# Reshaping a minibinder for a Brevundimonas DUF86 protein

Our target is a DUF86 domain-containing protein from Brevundimonas: MPLLSERDDDLALLDVMIEALDKVARYTAEVTADQFLASTLVQDAVALNFLVVGECANQLSNDAKMQAGDAPWPRIISLRNRIAHGYQFVDRLTIFGLAIEDADVLRATLGALRTELEAN

Our starting design is a 72-residue minibinder: RDYKEELKDLSLEELAEVYVDARREQQANPDASEEEEMEYDAIFDAIEVALEKQGISADDFFAKVKEVAAAQ

Predicted structure:
Amino acid sequence: MPLLSERDDDLALLDVMIEALDKVARYTAEVTADQFLASTLVQDAVALNFLVVGECANQLSNDAKMQAGDAPWPRIISLRNRIAHGYQFVDRLTIFGLAIEDADVLRATLGALRTELEAN
Amino acid sequence: RDYKEELKDLSLEELAEVYVDARREQQANPDASEEEEMEYDAIFDAIEVALEKQGISADDFFAKVKEVAAAQ
């Protein structure tokens, strides 16, 4: 049984991550690929939220990550590192592809994990 | 390895195939190292450069990606 403080910390981290992914969905709603490539404002906003997700994932307990073992935790944390250390080298197609192809799947996985941790 | 040189003259369909293959490989490897993820970034960057040099819009590219992914 995890400590109450660890569980509460993990739940808070998951809430921040889920909100960040909800923002990505909102910021890219009705945005075409050409519009995304033309808007540094949207690009920066999406990248910031991916950075938030990766930082929170880095802080999640190992027990929480093991409960969602199917989630690509190393890849999520790696994206945060790449954005933090060299955003000018992170490709815009990569960011857009993650926003429209991967973010909703990850959001669903994090929601399921949150429900599981809350029930225990 | 110089992905910009390798991809510069590929057609829209070929660029979309490279993208779909790379994304599927990336998704199938959730434990990829940071160096492996940077290699995928280099491939995707090279695709973007090729699209720009050939005057292919990102909208047309992602429409083709959708077609290629559905055919597999």

Let's walk across the site. The binder's second helix faces the target's acidic Glu101 and Asp102 and its basic Arg75, and the loop that follows rests on the target's Pro72. The third helix runs past the target's Arg82, Asp91 and Arg92. The fourth meets the target's Thr32 and Asp34, beside a hydrophobic patch formed by Ala33, Leu37, Leu93 and Phe96.

Every structure and binding effect here is computed, with nothing measured. Each round starts from the best design so far and is compared with it. Changes always refer to the binder.

## Round 1: A32L and D41I

With A32L and D41I, predicted binding is weaker. The binder's Leu32 gives the loop a new contact with the target's Arg75. But Ile41 can only lean against the target's Arg82, where Asp41 formed a salt bridge. That lost charge pair may be the cost, though the changes come together. We keep neither.

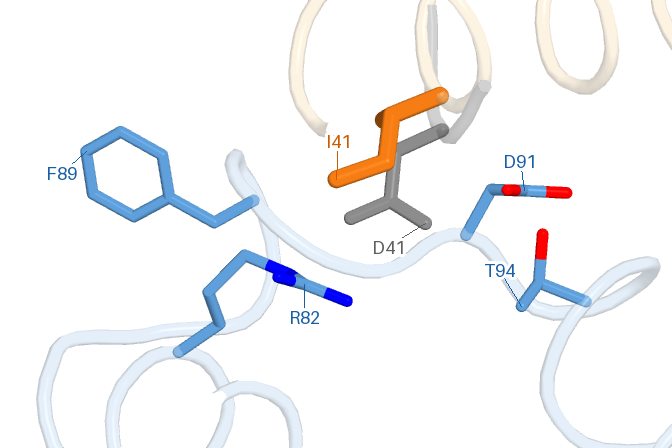
D41I near the target's Arg82, Asp91 and Thr94, with the old side chain gray, the new one orange and target residues blue. Dashes in these pictures mark polar contacts in a single prediction; the text counts only contacts that most of the models share.

## Round 2: Y19R and A58S

Predicted affinity decreases with Y19R and A58S. Arg19 turns the binder's hydrogen bond to the target's Glu101 into a salt bridge. On the fourth helix, Ser58 loses the packing that Ala58 had against the target's Asp34 and Leu37. A hydroxyl may suit this largely hydrophobic spot poorly, but either change could be responsible, and both are dropped.

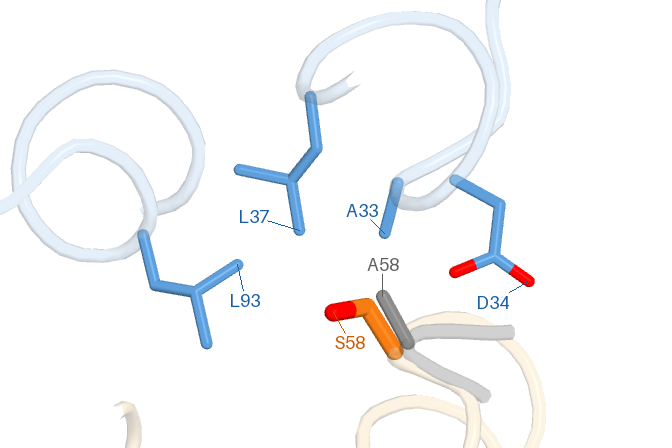
A58S beside the target's Ala33, Asp34, Leu37 and Leu93.

## Round 3: Q27R

Q27R is expected to help. The binder's Gln27 offered a hydrogen bond to the target's Asp102, whereas Arg27 forms salt bridges with both Glu101 and Asp102. A long, positive side chain is a natural partner for neighboring carboxylates, which probably explains the gain. This becomes the best design so far.

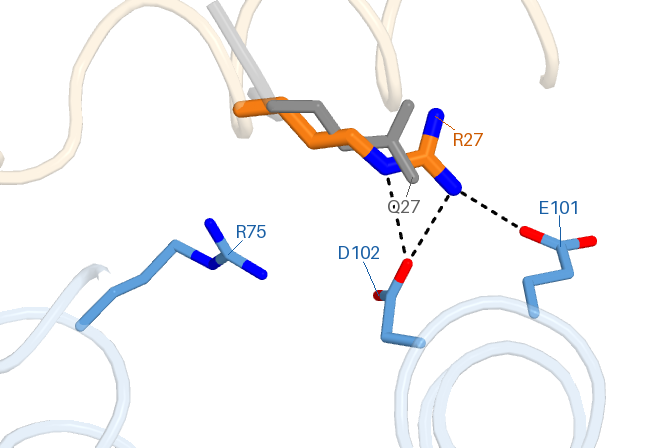
Q27R with the target's Arg75, Glu101 and Asp102.

## Round 4: P30I and D45N

P30I and D45N leave predicted affinity about the same. The binder's Ile30 rests on the target's Pro72, as proline did. Asn45 stays against the target's Asp91 while removing a negative charge from beside it. That sounds favorable, yet the pair brings no clear gain and is set aside.

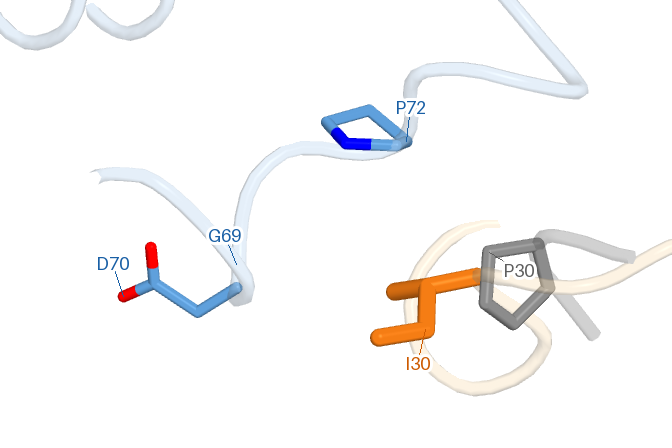
P30I near the target's Gly69, Asp70 and Pro72.

## Round 5: P30I

For P30I alone, the predicted effect is neutral. One hydrophobic loop residue replaces another against the target's Pro72, and the binder's Asp41 picks up a hydrogen bond to the target's Thr94. Either side chain seems to serve here, so Pro30 stays.

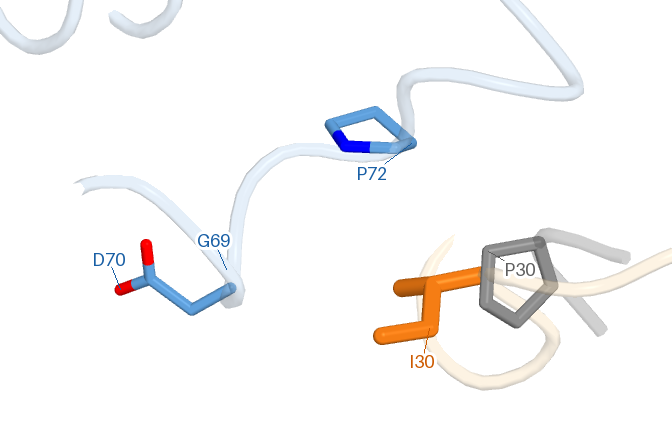
P30I alone, beside the target's Gly69, Asp70 and Pro72.

## Round 6: S33D

With S33D, the modelled interface is essentially unchanged in quality. Neither serine nor aspartate at this loop position makes a lasting contact with the target, so the added charge has no obvious partner. We retain Ser33.

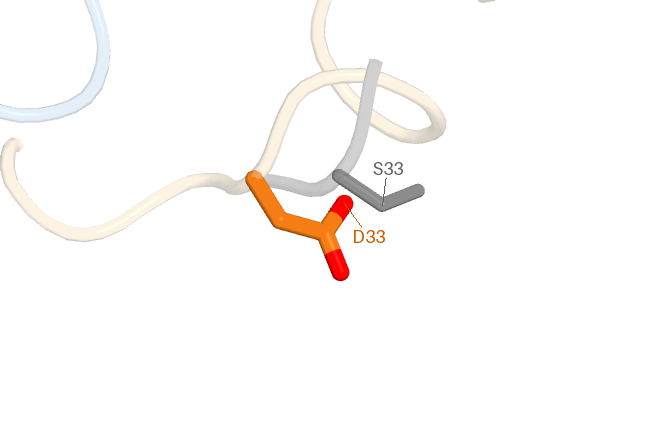
S33D, with no target residue close enough to be drawn.

## Round 7: R23Y and A58M

R23Y and A58M are expected to hurt badly. No reliable bound arrangement emerges, so we can reason only from what is replaced. Tyrosine cannot reproduce the salt bridges from the binder's Arg23 to the target's Glu101 and Asp102, and methionine may crowd the space Ala58 occupies against the target's Ala33 and Leu37. Both are discarded.

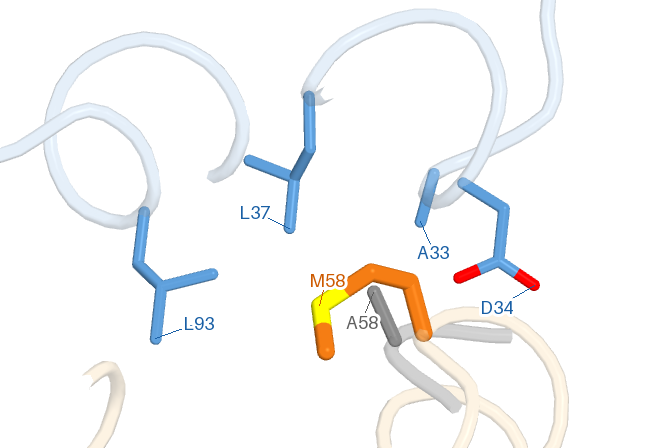
A58M laid onto the earlier design's pose, near the target's Ala33, Asp34, Leu37 and Leu93.

## Round 8: E37L

For E37L, the predicted effect is negative. The binder's Glu37 lay against the target's Arg75, and leucine there touches both Arg75 and Pro74. Elsewhere, the binder's Pro30 loses the target's Pro72, and Asp45 loses its packing on the target's Asp91. A local gain may be disturbing the wider fit, so Glu37 remains.

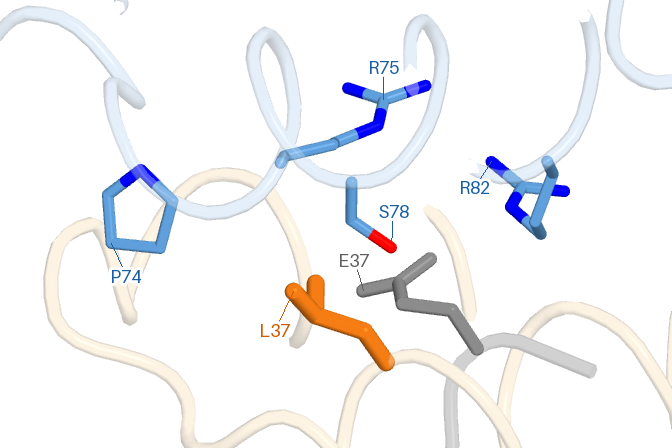
E37L among the target's Pro74, Arg75, Ser78 and Arg82.

## Round 9: L51M

Predicted binding holds about steady with L51M. Leucine and methionine alike only graze the target's Leu93 from the binder's third helix, so this mild hydrophobic swap has little to act on. It is not adopted.

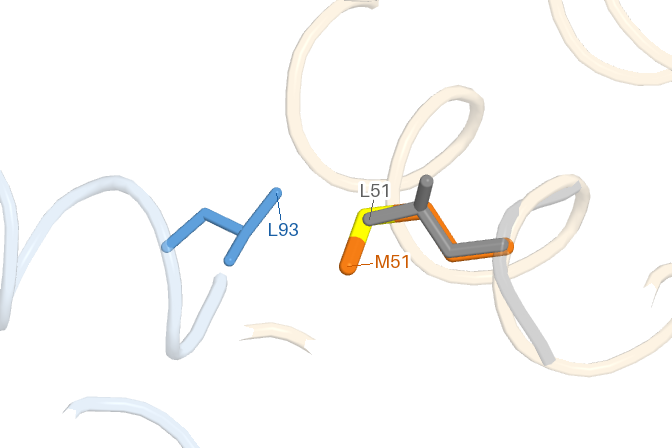
L51M near the target's Leu93.

## Round 10: E48Y and S57R

The modelled interface deteriorates with E48Y and S57R. The binder's Tyr48 lies against the target's Leu37 and Leu93, and Arg57 forms a salt bridge with the target's Asp34, which serine only brushed. Meanwhile, the salt bridges from the binder's Glu48 and Glu52 to the target's Arg92 disappear. The contacts don't settle which change costs more, and we keep neither.

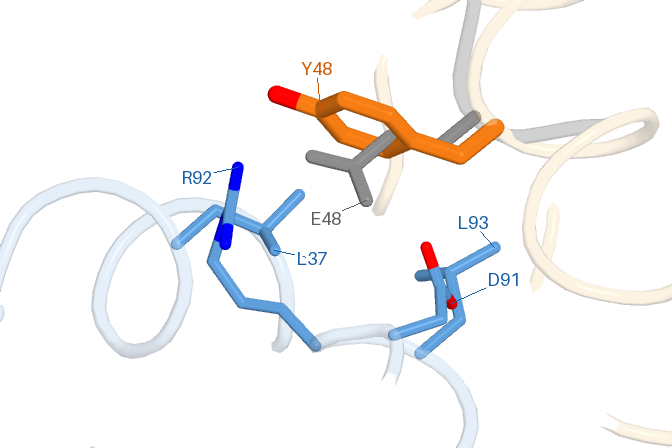
E48Y with the target's Leu37, Asp91, Arg92 and Leu93.

## Round 11: Q26L and A58E

Predicted affinity decreases sharply with Q26L and A58E. The model cannot place this variant on the target with confidence. The binder's Gln26 lay against the target's Arg75, while Ala58 sat close to the target's Asp34, an awkward neighbor for another acid. This round cannot separate the two changes, and both are dropped.

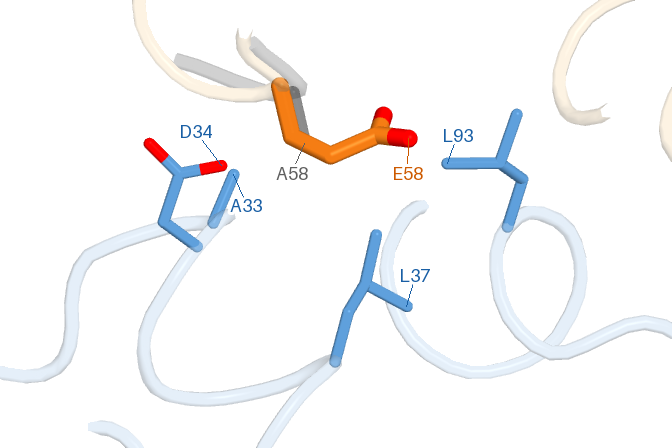
A58E, made together with Q26L, near the target's Ala33, Asp34, Leu37 and Leu93.

## Round 12: Q26E and E48A

Q26E and E48A are expected to make little difference. The binder's Glu26 adds salt bridges to the target's Arg75 and Arg82. Ala48 removes a charge from beside the target's Asp91, but also gives up the salt bridge to Arg92. Gains and losses may cancel, and the best design so far stands.

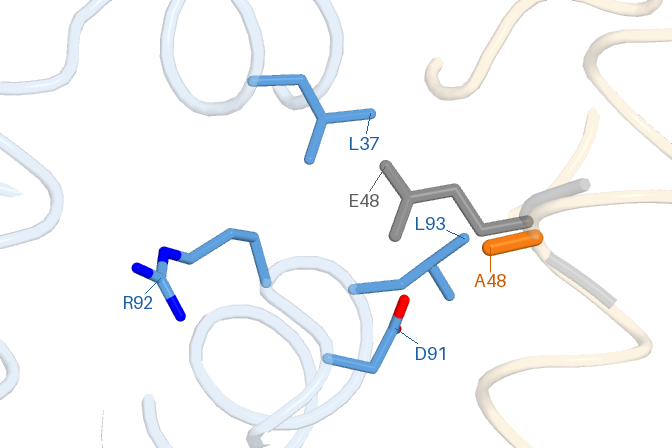
E48A near the target's Leu37, Asp91, Arg92 and Leu93.

## Round 13: A58E

With A58E alone, predicted binding is much weaker. The binder's Glu58 still touches the target's Ala33 and Leu37 and keeps the backbone hydrogen bond to Asp34. But a larger, charged group now occupies a hydrophobic spot next to an acid, which is the likely problem. This change could by itself account for round 11, and Ala58 stays.

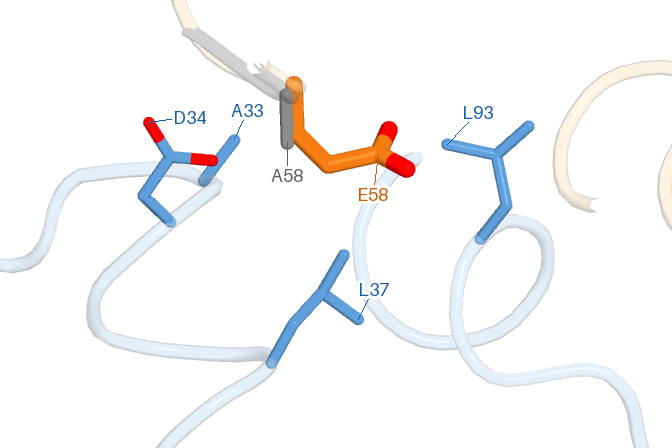
A58E alone, beside the target's Ala33, Asp34, Leu37 and Leu93.

## Round 14: F62H

The predicted effect of F62H is strongly negative. The binder's Phe62 spans the target's Ala33, Leu93 and Phe96. Histidine keeps Phe96 and reaches Ile100, but lets go of Ala33 and Leu93. A smaller, more polar ring appears to cover this hydrophobic patch poorly, so we retain phenylalanine.

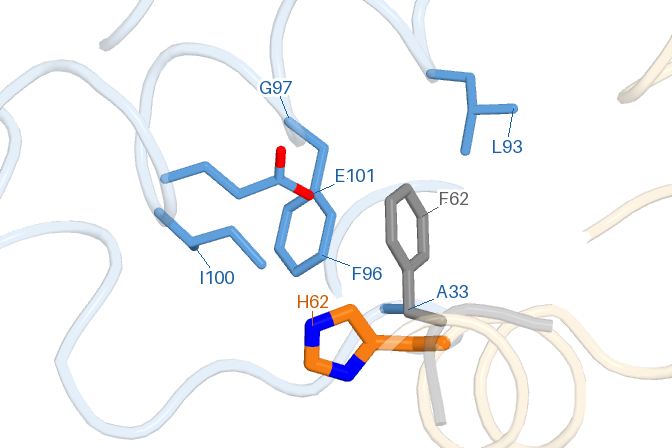
F62H facing the target's Ala33, Leu93, Phe96 and Ile100.

## Round 15: D59Q

D59Q makes the modelled interface deteriorate markedly. Notice that the binder's Asp59, despite lying near the target's acidic Asp34, hydrogen-bonds to the backbone of Ala33 and Asp34. Gln59 retains only a backbone hydrogen bond to Asp34. The short carboxylate probably caps the start of that target helix, a job that seems to outweigh the repulsion. Asp59 stays.

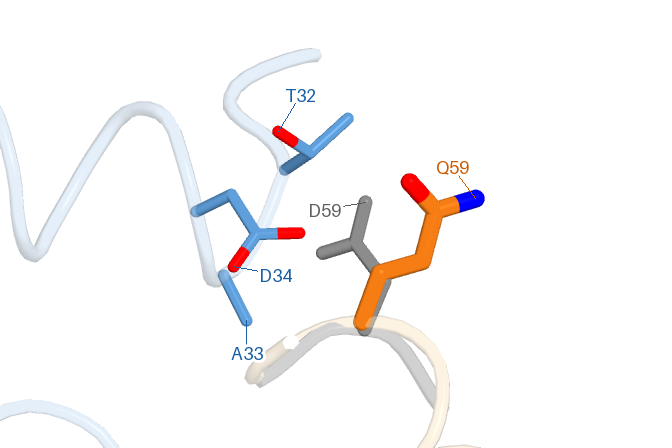
D59Q beside the target's Thr32, Ala33 and Asp34.

## Round 16: D45N and E48S

Predicted affinity increases with D45N and E48S. The binder's Asp45 and Glu48 both placed negative charge near the target's Asp91, and now Asn45 and Ser48 each hydrogen-bond to it. Replacing repulsion with hydrogen bonds plausibly outweighs the lost salt bridges to the target's Arg92. D45N brought no clear gain in round 4, but Ser48 is never tested alone, so the pair shares the credit. Both carry forward.

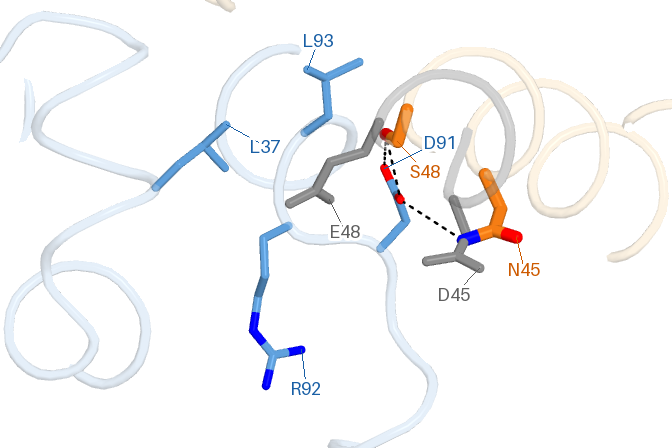
E48S and D45N with the target's Leu37, Asp91, Arg92 and Leu93.

## Round 17: A58T and F62S

With A58T and F62S, predicted binding is far weaker. The binder's Thr58 adds a hydrogen bond to the target's Asp34. Ser62, however, scarcely reaches the target's Ala33 and Phe96, leaving the patch that phenylalanine covered largely bare. That echoes round 14, although threonine may also contribute. Neither is kept.

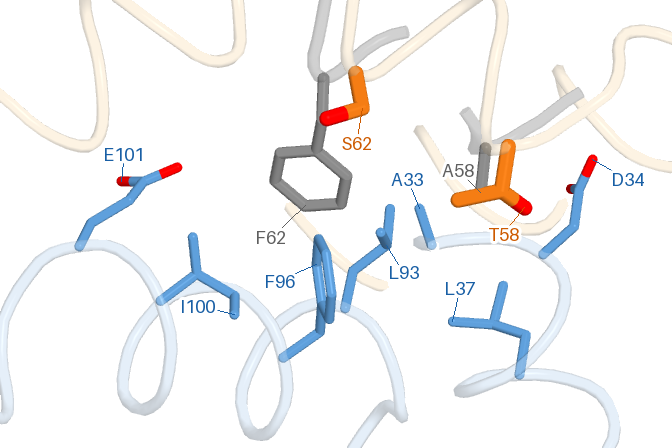
A58T and F62S facing the target's Ala33, Asp34, Leu37, Leu93 and Phe96.

## Round 18: P30I and E37L

P30I and E37L are expected to help greatly. The binder's Ile30 now lies along the target's Asp70, Ala71 and Pro72, where proline touched just Pro72. The binder's Leu37 rests on the target's Arg75, while Asn45 loses its hydrogen bond to the target's Asp91.

Recall that, separately, P30I was predicted to be neutral and E37L to hurt. They may cooperate to seat the loop, or they may depend on the changes from round 16. We cannot tell which, and both join the best design so far.

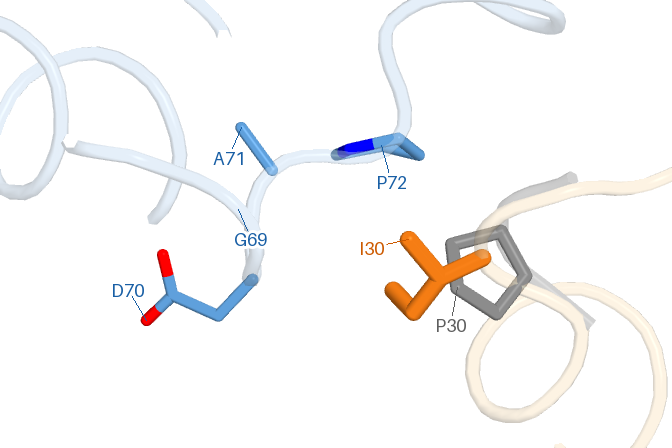
P30I along the target's Gly69, Asp70, Ala71 and Pro72.

## Round 19: R27H and F62M

R27H and F62M leave predicted binding roughly level. The binder's His27 trades arginine's salt bridges for a hydrogen bond and packing with the target's Asp102. Met62 only skims the target's Ala33, Leu93 and Phe96. The thinner contacts don't explain this tolerance, though methionine does keep the position hydrophobic. Arg27 and Phe62 remain.

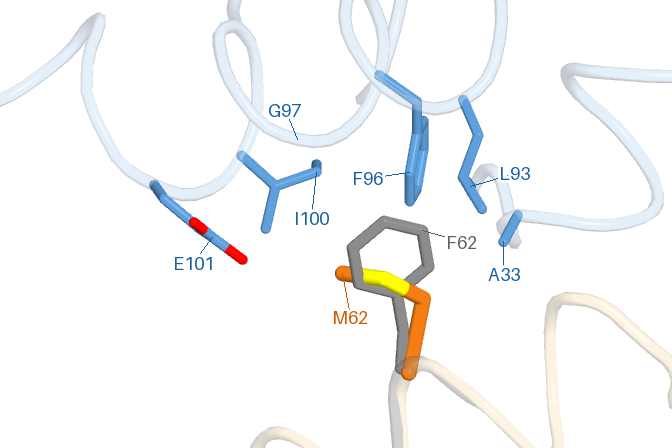
F62M near the target's Ala33, Leu93, Phe96 and Glu101.

## The final design

The best design overall comes from round 18 and carries Q27R, P30I, E37L, D45N and E48S. Its predicted binding is far stronger than that of the starting design, and its interface is modelled with confidence.

Here is its sequence: RDYKEELKDLSLEELAEVYVDARREQRANIDASEEELMEYDAIFNAISVALEKQGISADDFFAKVKEVAAAQ

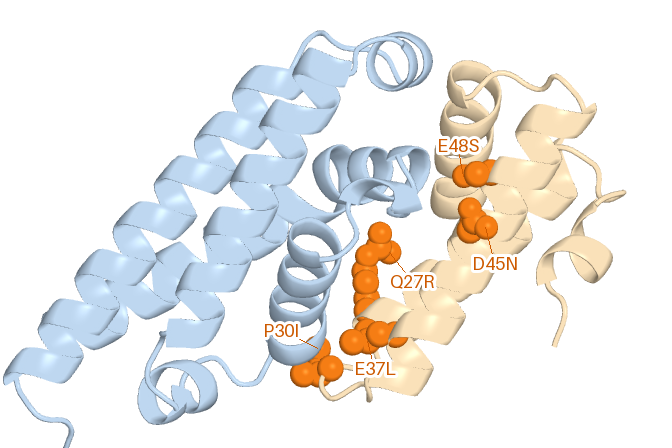
The whole final complex, with the target pale blue, the binder pale orange and side chains that differ from the start as orange spheres.

## What this target wants from a binder

The predictions are most sensitive around the binder's fourth helix. They favor a small, nonpolar Ala58 against the target's Ala33 and Leu37, and Asp59 at the backbone of the target's Ala33 and Asp34. Binder position 62 calls for a large hydrophobic side chain over the target's Leu93 and Phe96, with phenylalanine giving fuller contact than methionine.

Facing the target's Glu101 and Asp102, the predictions favor the binder's Arg27, alongside Arg23 and Tyr19. Every retained design also has Asp41 opposite the target's Arg82. Near the target's Asp91, they favor the neutral, polar pair Asn45 and Ser48. In that setting, the binder's hydrophobic Ile30 and Leu37 do well together against the target's Asp70 to Pro72 stretch and Arg75.

The predictions argue against bulk or charge at binder position 58, glutamine at 59 and polar residues at 62. Swaps at binder positions 33 and 51, on the margins, show no predicted benefit. And a change is best judged in context, since one that is expected to hurt alone can belong to the most favored combination.